# Mutating a minibinder against membrane-bound lytic murein transglycosylase B

The target is membrane-bound lytic murein transglycosylase B from Hyphomicrobiales.

Target sequence: MRRRGGSAIISKGQSLKTANAALFGNIERTYGVLAGVLLAIWGMETGFGASMGNQNTVSAIVTLAYDCRRLQFFAPHAIAALKLVDNGVLSARSVGAMHGEIGQTGFLPGNVLKYGVGSRNMRDTSTALMSTANFLGAHGWRAGGGYQGNMGAIAGWNSASVY

Starting binder sequence: MTEKEQIKKLRKSMRKAIKDEKEGKISDDMLGIFVIYTILTNGRLIQKDPELKKLNKEIASYVDN

Predicted complex (target, then binder):
């Protein structure tokens, strides 16, 4: 879900920042993470929630873990998906994108387990955006560093994702 | 579209963003979303082309200042 039209993403992103100003303000105060990076990820991953996928999450992630070329990357996510089913965050019927990504910002299950905040319901907009900010903070995003000072955290998001 | 064509299109897009910034036609918010979206989706091309690196650095400086 990473090939959306850039102009449309940028325009809708500005509208969503305005409509959710209090949320983005709270995230910046709490996590130090700028709205622009969250909006870019949100637009890129699911078109701001318009396309979150319809593939069974457990089935998708387990199938990918059986591919020996992908085992090392996906096995921890497969284990995490089963743990999330066991603790009620996911169900055996939960759906997402084709590589087992779930929710508004396309988290893989291991990253939900490790970096998810609150209810960890990643289909909830505020939960997904706060969890994404928490992820970026854990990957080196520092308040006051701007975009130039925080490129390493942005790269961390891409390294944790599937292309 | 070939990689050369992708780089050429991206140079044009980045130059337009810089022009729009200088003319006051793009908000800081939109420029911020633009630069991060561009890095997330085109990072490999940016690393391969010295002009794209230069343009990316210039855009990021406008957003951060």
């Amino acid at each position: 879900m990473r090939r959306r039209g850039g102009s449309a993403i940028i325009s809708k992103g500005q509208s969503l920042k305005t409509a959710n100003a209090a949320l983005f303000g709270n995230i910046e105060r709490t996590y130090g993470v700028l709205a622009g990076v969250l909006l870019a990820i949100w637009g890129m991953e699911t078109g701001f929630g318009a396309s979150m996928g319809n593939q069974n999450t457990v089935s998708a992630i387990v199938t990918l873990a059986y591919d020996c070329r992908r085992l090392q990357f996906f096995a921890p996510h497969a284990i995490a998906a089963l743990k999330l089913v066991d603790n009620g965050v996911l169900s055996a019927r939960s759906v997402g994108a084709m590589h087992g990504e779930i929710g508004q910002t396309g988290f893989l299950p291991g990253n939900v387990l490790k970096y998810g905040v609150g209810s960890r319901n990643m289909r909830d907009t505020s939960t997904a955006l706060m969890s994404t900010a928490n992820f970026l903070g854990a990957h080196g995003w520092r308040a006051g560093g701007g975009y130039q000072g925080n490129m390493g955290a942005i790269a961390g998001w891409n390294s944790a994702s599937v292309y | 579209m070939t990689e050369k064509e992708q780089i050429k299109k991206l140079r044009k897009s980045m130059r337009k963003a810089i022009k729009d910034e200088k003319e006051g036609k793009i908000s800081d918010d939109m420029l911020g979303i633009f630069v991060i979206y561009t890095i997330l989706t085109n990072g490999r091309l940016i690393q391969k082309d010295p002009e794209l690196k230069k343009l990316n650095k210039e855009i990021a400086s406008y957003v951060d200042n």

All structures and binding outcomes here are computational predictions, and none has been measured.

## 1. Y37→F and D64→L

With Y37→F and D64→L, the binder is predicted to bind far worse than the starting design, which remains the incumbent. Binder Y37, on helix 2, lies against target G6, I9 and M44 and hydrogen-bonds to the backbone of R4. Binder D64, on helix 3, hydrogen-bonds to the backbone of target Y147 and Q148 and to the Q148 side chain. Both mutations remove polar groups, which may explain the loss, but the variant has no reliable docked structure and their effects cannot be separated.

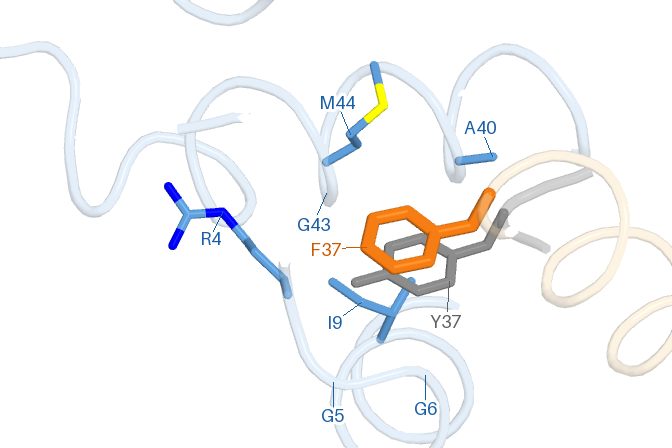
Y37→F near target R4, I9 and M44, with the old side chain gray, the new one orange and target residues blue. Dashes in these pictures mark polar contacts in a single prediction; the text counts only contacts that most of the models share.

## 2. M30→I and L40→S

Pairing M30→I with L40→S is predicted to destabilize the complex severely. In the incumbent, binder M30 rests on target I10 and Q14, while binder L40 sits among target A40, I41, M44 and I154. A small, polar serine seems a poor match for that hydrophobic cluster, although the isoleucine could contribute too. No dependable binding mode emerges to show the new contacts.

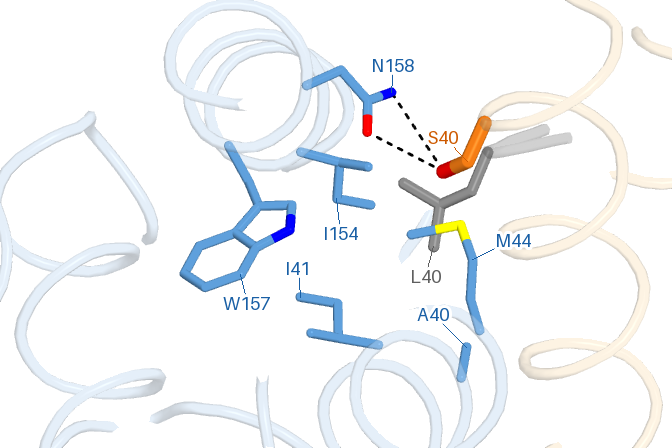
L40→S among target A40, I41, M44 and I154.

## 3. D64→T

D64→T alone is predicted to bind far worse. The variant cannot be placed on the target with confidence, so the explanation rests on the old contacts. Aspartate's carboxylate is well suited to accepting hydrogen bonds from neighboring backbone amides, such as those of target Y147 and Q148. Threonine's single hydroxyl probably cannot reproduce that arrangement.

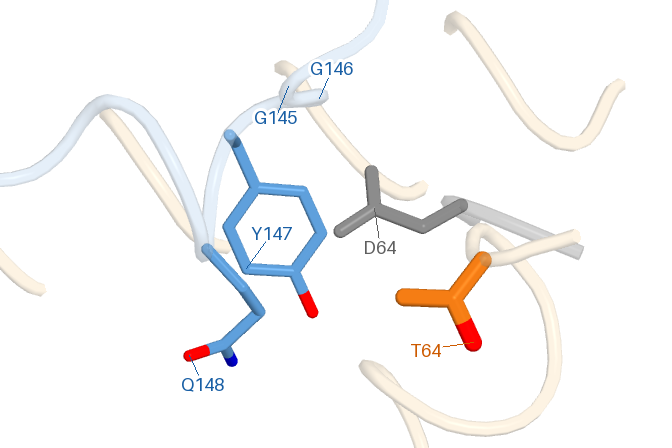
D64→T beside target G146, Y147 and Q148.

## 4. D29→G and M30→E

The variant carrying D29→G and M30→E is predicted to bind better and becomes the incumbent. Glycine gives up the salt bridge from binder D29 to target K17, and binder S27 loses its hydrogen bond to target Q14. Binder E30 keeps methionine's contacts with target I10 and Q14, while its backbone gains a hydrogen bond to Q14.

Perhaps this end of helix 2 settles more comfortably with less bulk at position 29. Neither mutation can be credited alone, but the salt bridge is evidently dispensable in this combination.

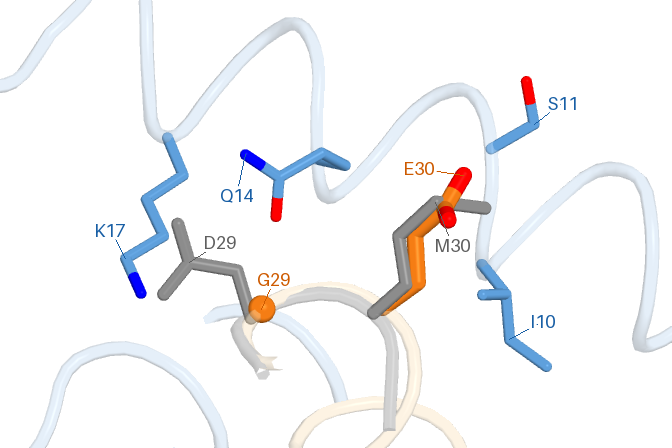
D29→G and M30→E next to target I10, Q14 and K17.

## 5. I36→L and V63→T

Together, I36→L and V63→T are predicted to destabilize the complex strongly. Binder I36 contacts target V37, A40, Y147 and I154; leucine keeps V37 and Y147 but trades the others for target G36. Binder T63 only grazes target Y147, which valine lay against.

Nearby contacts also shift, with binder V35, I39 and N56 picking up target Y147. Leucine's different branching may seat the helix less well, or threonine's hydroxyl may suit the aromatic ring less than a methyl does.

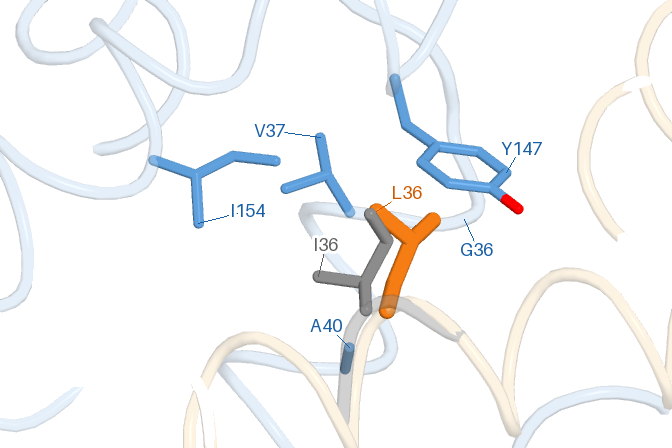
I36→L with target G36, V37, A40, Y147 and I154.

## 6. V63→I

The single mutation V63→I is predicted to bind worse than the incumbent. Both side chains touch target Y147, so the contacts do not explain the difference. One possibility is that valine already fills the available space, leaving no useful place for another carbon.

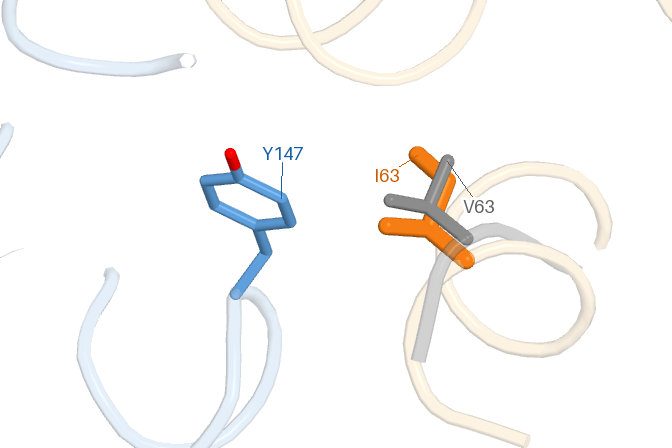
V63→I against target Y147.

## 7. T41→N

T41→N is predicted to bind much worse. Binder T41 leans on target M44, whereas asparagine only brushes target M44 and R2. That small contact change hardly accounts for so large an effect. The more polar amide may be awkward to accommodate at the edge of a hydrophobic patch.

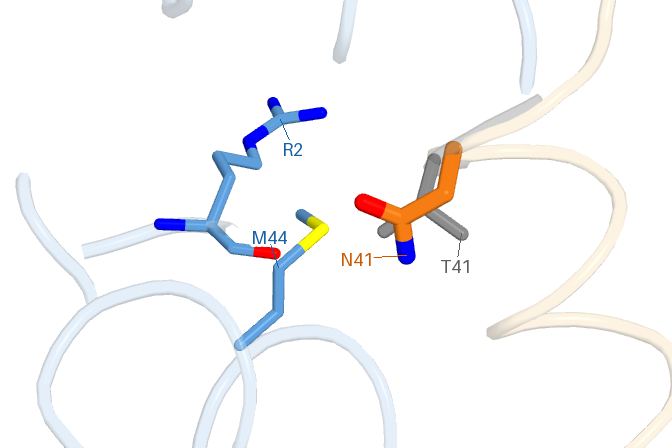
T41→N near target R2 and M44.

## 8. I33→L and F34→Y

Combining I33→L with F34→Y is predicted to destabilize the complex greatly. In the incumbent, binder I33 nestles among target I10, G13, Q14, L39 and A40, and binder F34 covers target I10. The variant yields no trustworthy arrangement to compare. Leucine may be the wrong shape for that enclosed site, or tyrosine's hydroxyl may be unwelcome beside a nonpolar residue.

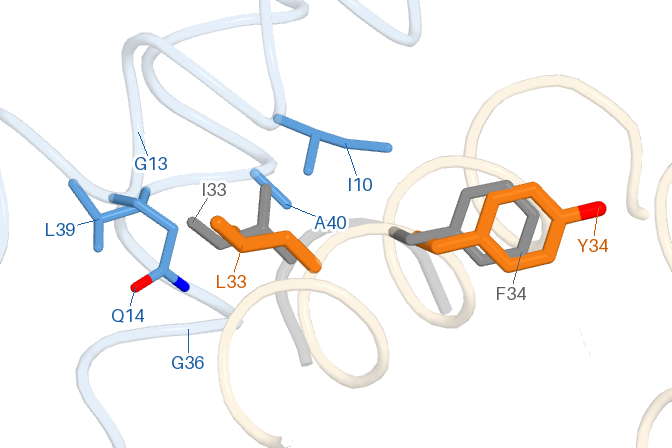
I33→L and F34→Y facing target I10, G13, Q14, L39 and A40.

## 9. A60→F

With A60→F, the design is predicted to bind far better, making it the new incumbent. Alanine at this helix 3 position reaches only target Q148, while phenylalanine reaches Y147, Q148 and M151. Aromatic rings pack well against tyrosine and methionine, so burying more nonpolar surface is the likely source of the gain.

The improvement comes even though binder I33 loses contact with target A40 and binder D64 loses its bond to the target Q148 side chain. D64 keeps its bonds to the target backbone.

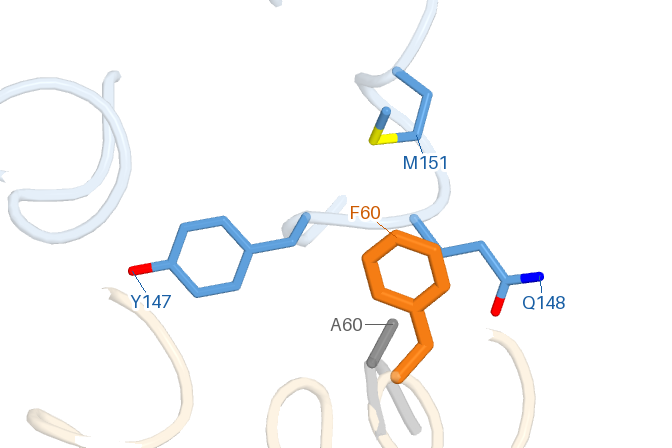
A60→F beside target Y147, Q148 and M151.

## 10. F60→D and D64→F

F60→D plus D64→F is predicted to bind far worse, and no convincing complex forms. The mutations swap the chemistry of two helix 3 positions. A charge replaces the ring that covered target Y147 and M151, and a ring replaces the carboxylate that bonded to the target backbone. Each group apparently needs its own location, though either mismatch could dominate.

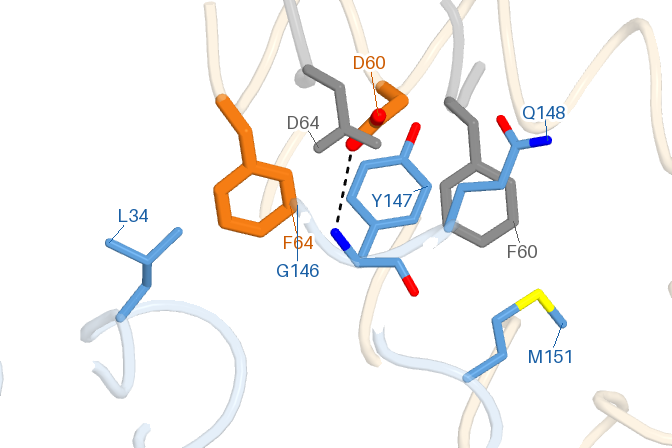
F60→D and D64→F around target G146, Y147, Q148 and M151.

## 11. I36→Y and L40→A

Introducing I36→Y and L40→A is predicted to destabilize the complex sharply. The binder's placement becomes uncertain, leaving only the old contacts as a guide. Tyrosine may be too large for the space between target V37, A40, Y147 and I154. Alanine, meanwhile, would remove most of the side chain that reaches target I41 and M44.

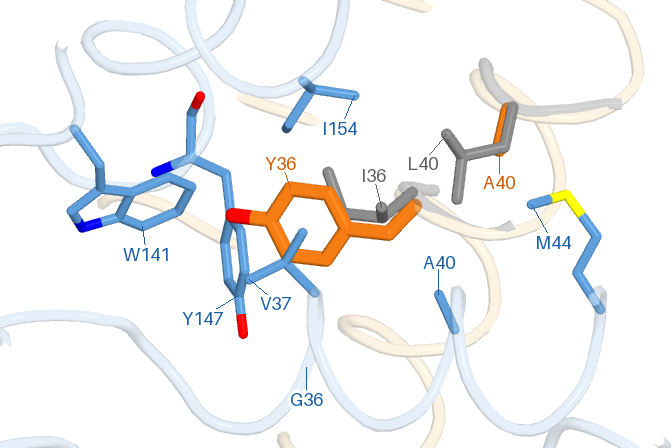
I36→Y and L40→A, with the variant laid onto the incumbent's pose, near target V37, A40, M44, Y147 and I154.

## 12. L40→H and F60→Y

A variant with L40→H and F60→Y is predicted to bind much worse. Binder Y60 touches the same target residues as phenylalanine. Binder H40 keeps target M44 and hydrogen-bonds to N158, but loses target A40, I41 and I154. This suggests that a polar bond is poor compensation for leucine's hydrophobic fit, although a cost from the new hydroxyl at position 60 cannot be excluded.

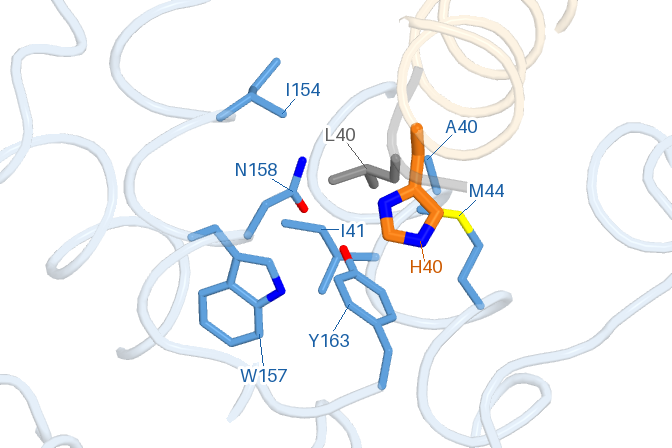
L40→H with target A40, I41, M44, I154 and N158.

## 13. L45→Y and V63→F

The mutations L45→Y and V63→F are predicted to destabilize the complex badly, leaving no well-defined binding mode. Binder L45 has no persistent target contact, so any effect there may act through the binder's own fold. Phenylalanine at position 63 may crowd target Y147, in keeping with the earlier result for isoleucine.

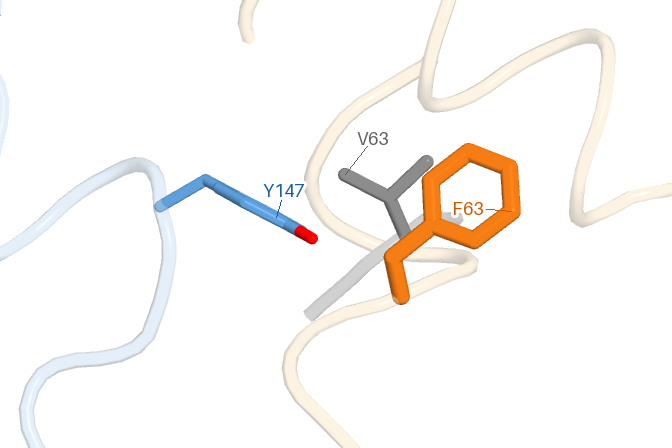
V63→F next to target Y147.

## 14. L40→I

On its own, L40→I is predicted to bind worse. Isoleucine retains target M44 and I154 but no longer reaches target A40 and I41, and binder T41 also slips off target M44. The two isomers are similar in size and hydrophobicity, so shape is the likely cause: leucine branches farther from the backbone and seems to fill this site better.

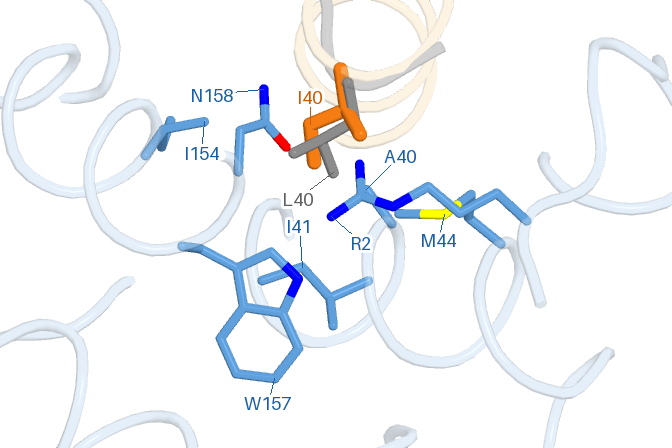
L40→I amid target A40, I41, M44 and I154.

## 15. E30→I and D64→N

With E30→I and D64→N, the binder is predicted to bind far worse and cannot be docked reliably. Isoleucine puts a branched, nonpolar group where binder E30 met target I10 and Q14. Asparagine preserves the size of binder D64 but removes its charge and turns one acceptor into a donor, which could disrupt the bonds to the target backbone at Y147 and Q148. Either change may be responsible.

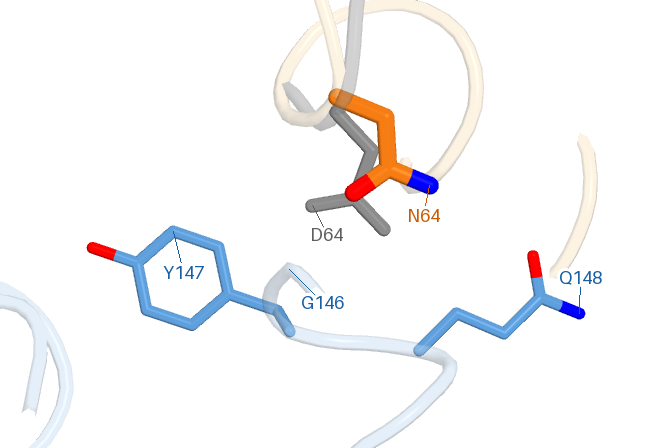
D64→N, with the variant laid onto the incumbent's pose, beside target G146, Y147 and Q148.

## 16. G29→Q and F34→L

G29→Q together with F34→L is predicted to destabilize the complex substantially. Binder Q29 gains a hydrogen bond to target K17, and binder L34 still touches target I10. However, binder I33 loses target I10 and Q14, and the backbone of binder E30 loses its bond to Q14. The mutations may nudge this end of helix 2 out of position, costing more than the new bond supplies.

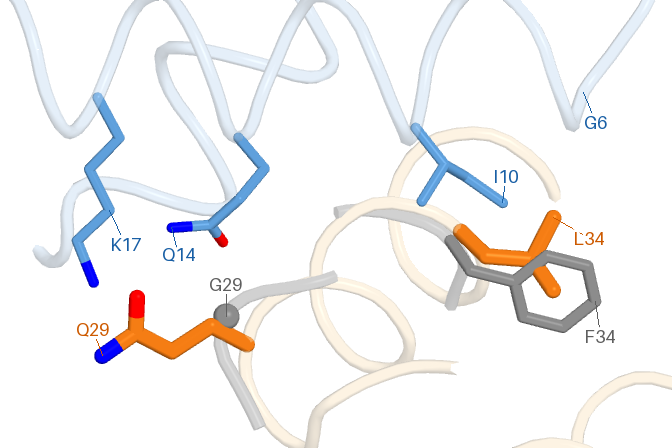
G29→Q and F34→L alongside target G6, I10, Q14 and K17.

## 17. F34→I and L40→A

The combination of F34→I and L40→A is predicted to bind much worse. No credible bound structure results, as happened in the other variant with alanine at binder position 40. Emptying the site around target I41, M44 and I154 is a plausible common cause, but losing the aromatic cover over target I10 may also matter.

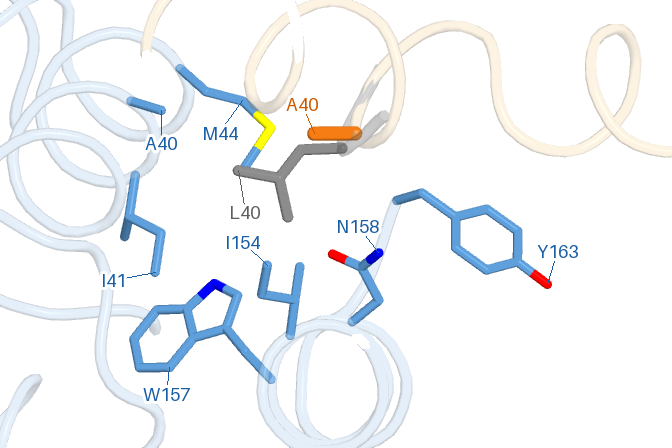
L40→A facing target A40, I41, M44 and I154.

## 18. I33→A and L40→P

Making both I33→A and L40→P is predicted to destabilize the complex severely. The binder adopts a different pose, with its A33 against target A40 and M44, away from the old site by I10 and G13. Binder P40 merely skims target M151 and N158. Two large hydrophobic side chains are gone, and proline, lacking a backbone NH, may distort helix 2 as well.

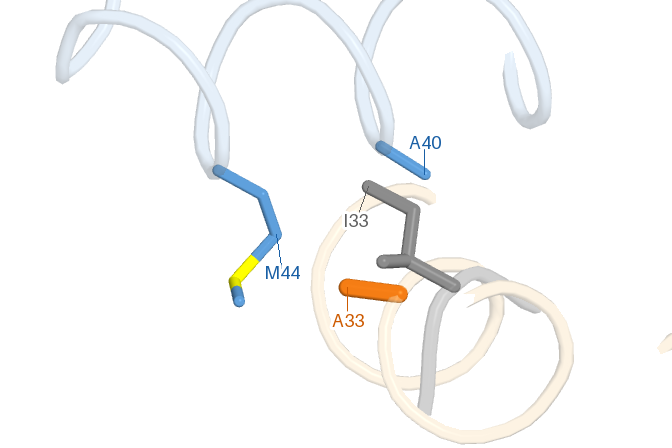
I33→A, with the old binder laid onto the new pose, near target A40 and M44.

## 19. Q6→K and I36→A

The variant with Q6→K and I36→A is predicted to bind better and replaces the incumbent. Binder position 6, on helix 1, makes no lasting target contact before or after. Binder A36 keeps only target V37, and binder T41 loses target M44, but other residues gain: binder I33 meets target A40, binder V35 meets target Y147, and binder I39 meets target I154.

A small, helix-favoring alanine may let its neighbors settle closer to the target. An indirect contribution from the lysine remains possible.

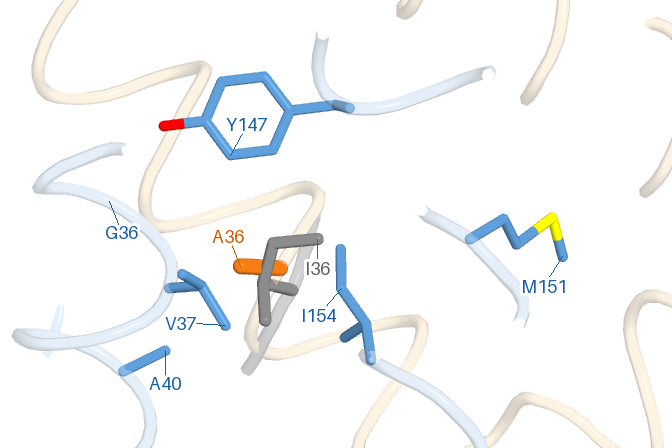
I36→A among target V37, A40, Y147 and I154.

## The best design and what the predictions favor

The best design carries Q6→K, D29→G, M30→E, I36→A and A60→F. It is predicted to bind far better than the starting design, with a confidently modelled interface.

Final sequence: MTEKEKIKKLRKSMRKAIKDEKEGKISDGELGIFVAYTILTNGRLIQKDPELKKLNKEIFSYVDN

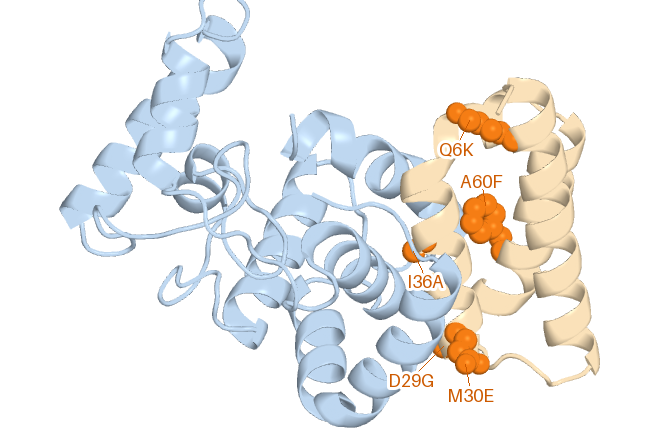
The final complex, with the target pale blue, the binder pale orange and side chains that differ from the start as orange spheres.

On binder helix 2, the predictions favor a closely fitted hydrophobic face. Binder I33 and F34 cover the region around target I10, binder Y37 combines packing with a bond to the target R4 backbone, and binder I39 lies against target M151 and I154. Position 40 does best with leucine, and position 41 prefers threonine to asparagine. Glycine at 29, glutamate at 30 and alanine at 36 appear in improved variants, though each arrived with a second mutation.

On binder helix 3, the clearest gain is phenylalanine at 60, against target Y147, Q148 and M151. Beside it, the predictions favor a compact valine at 63 and an aspartate at 64 to bond with the target backbone.

They argue against replacing binder D64, enlarging V63, or making position 40 small or polar, and more tentatively against bulk at 36. Even conservative swaps can weaken predicted binding here, and variants that gain a hydrogen bond while giving up hydrophobic packing tend to fare poorly.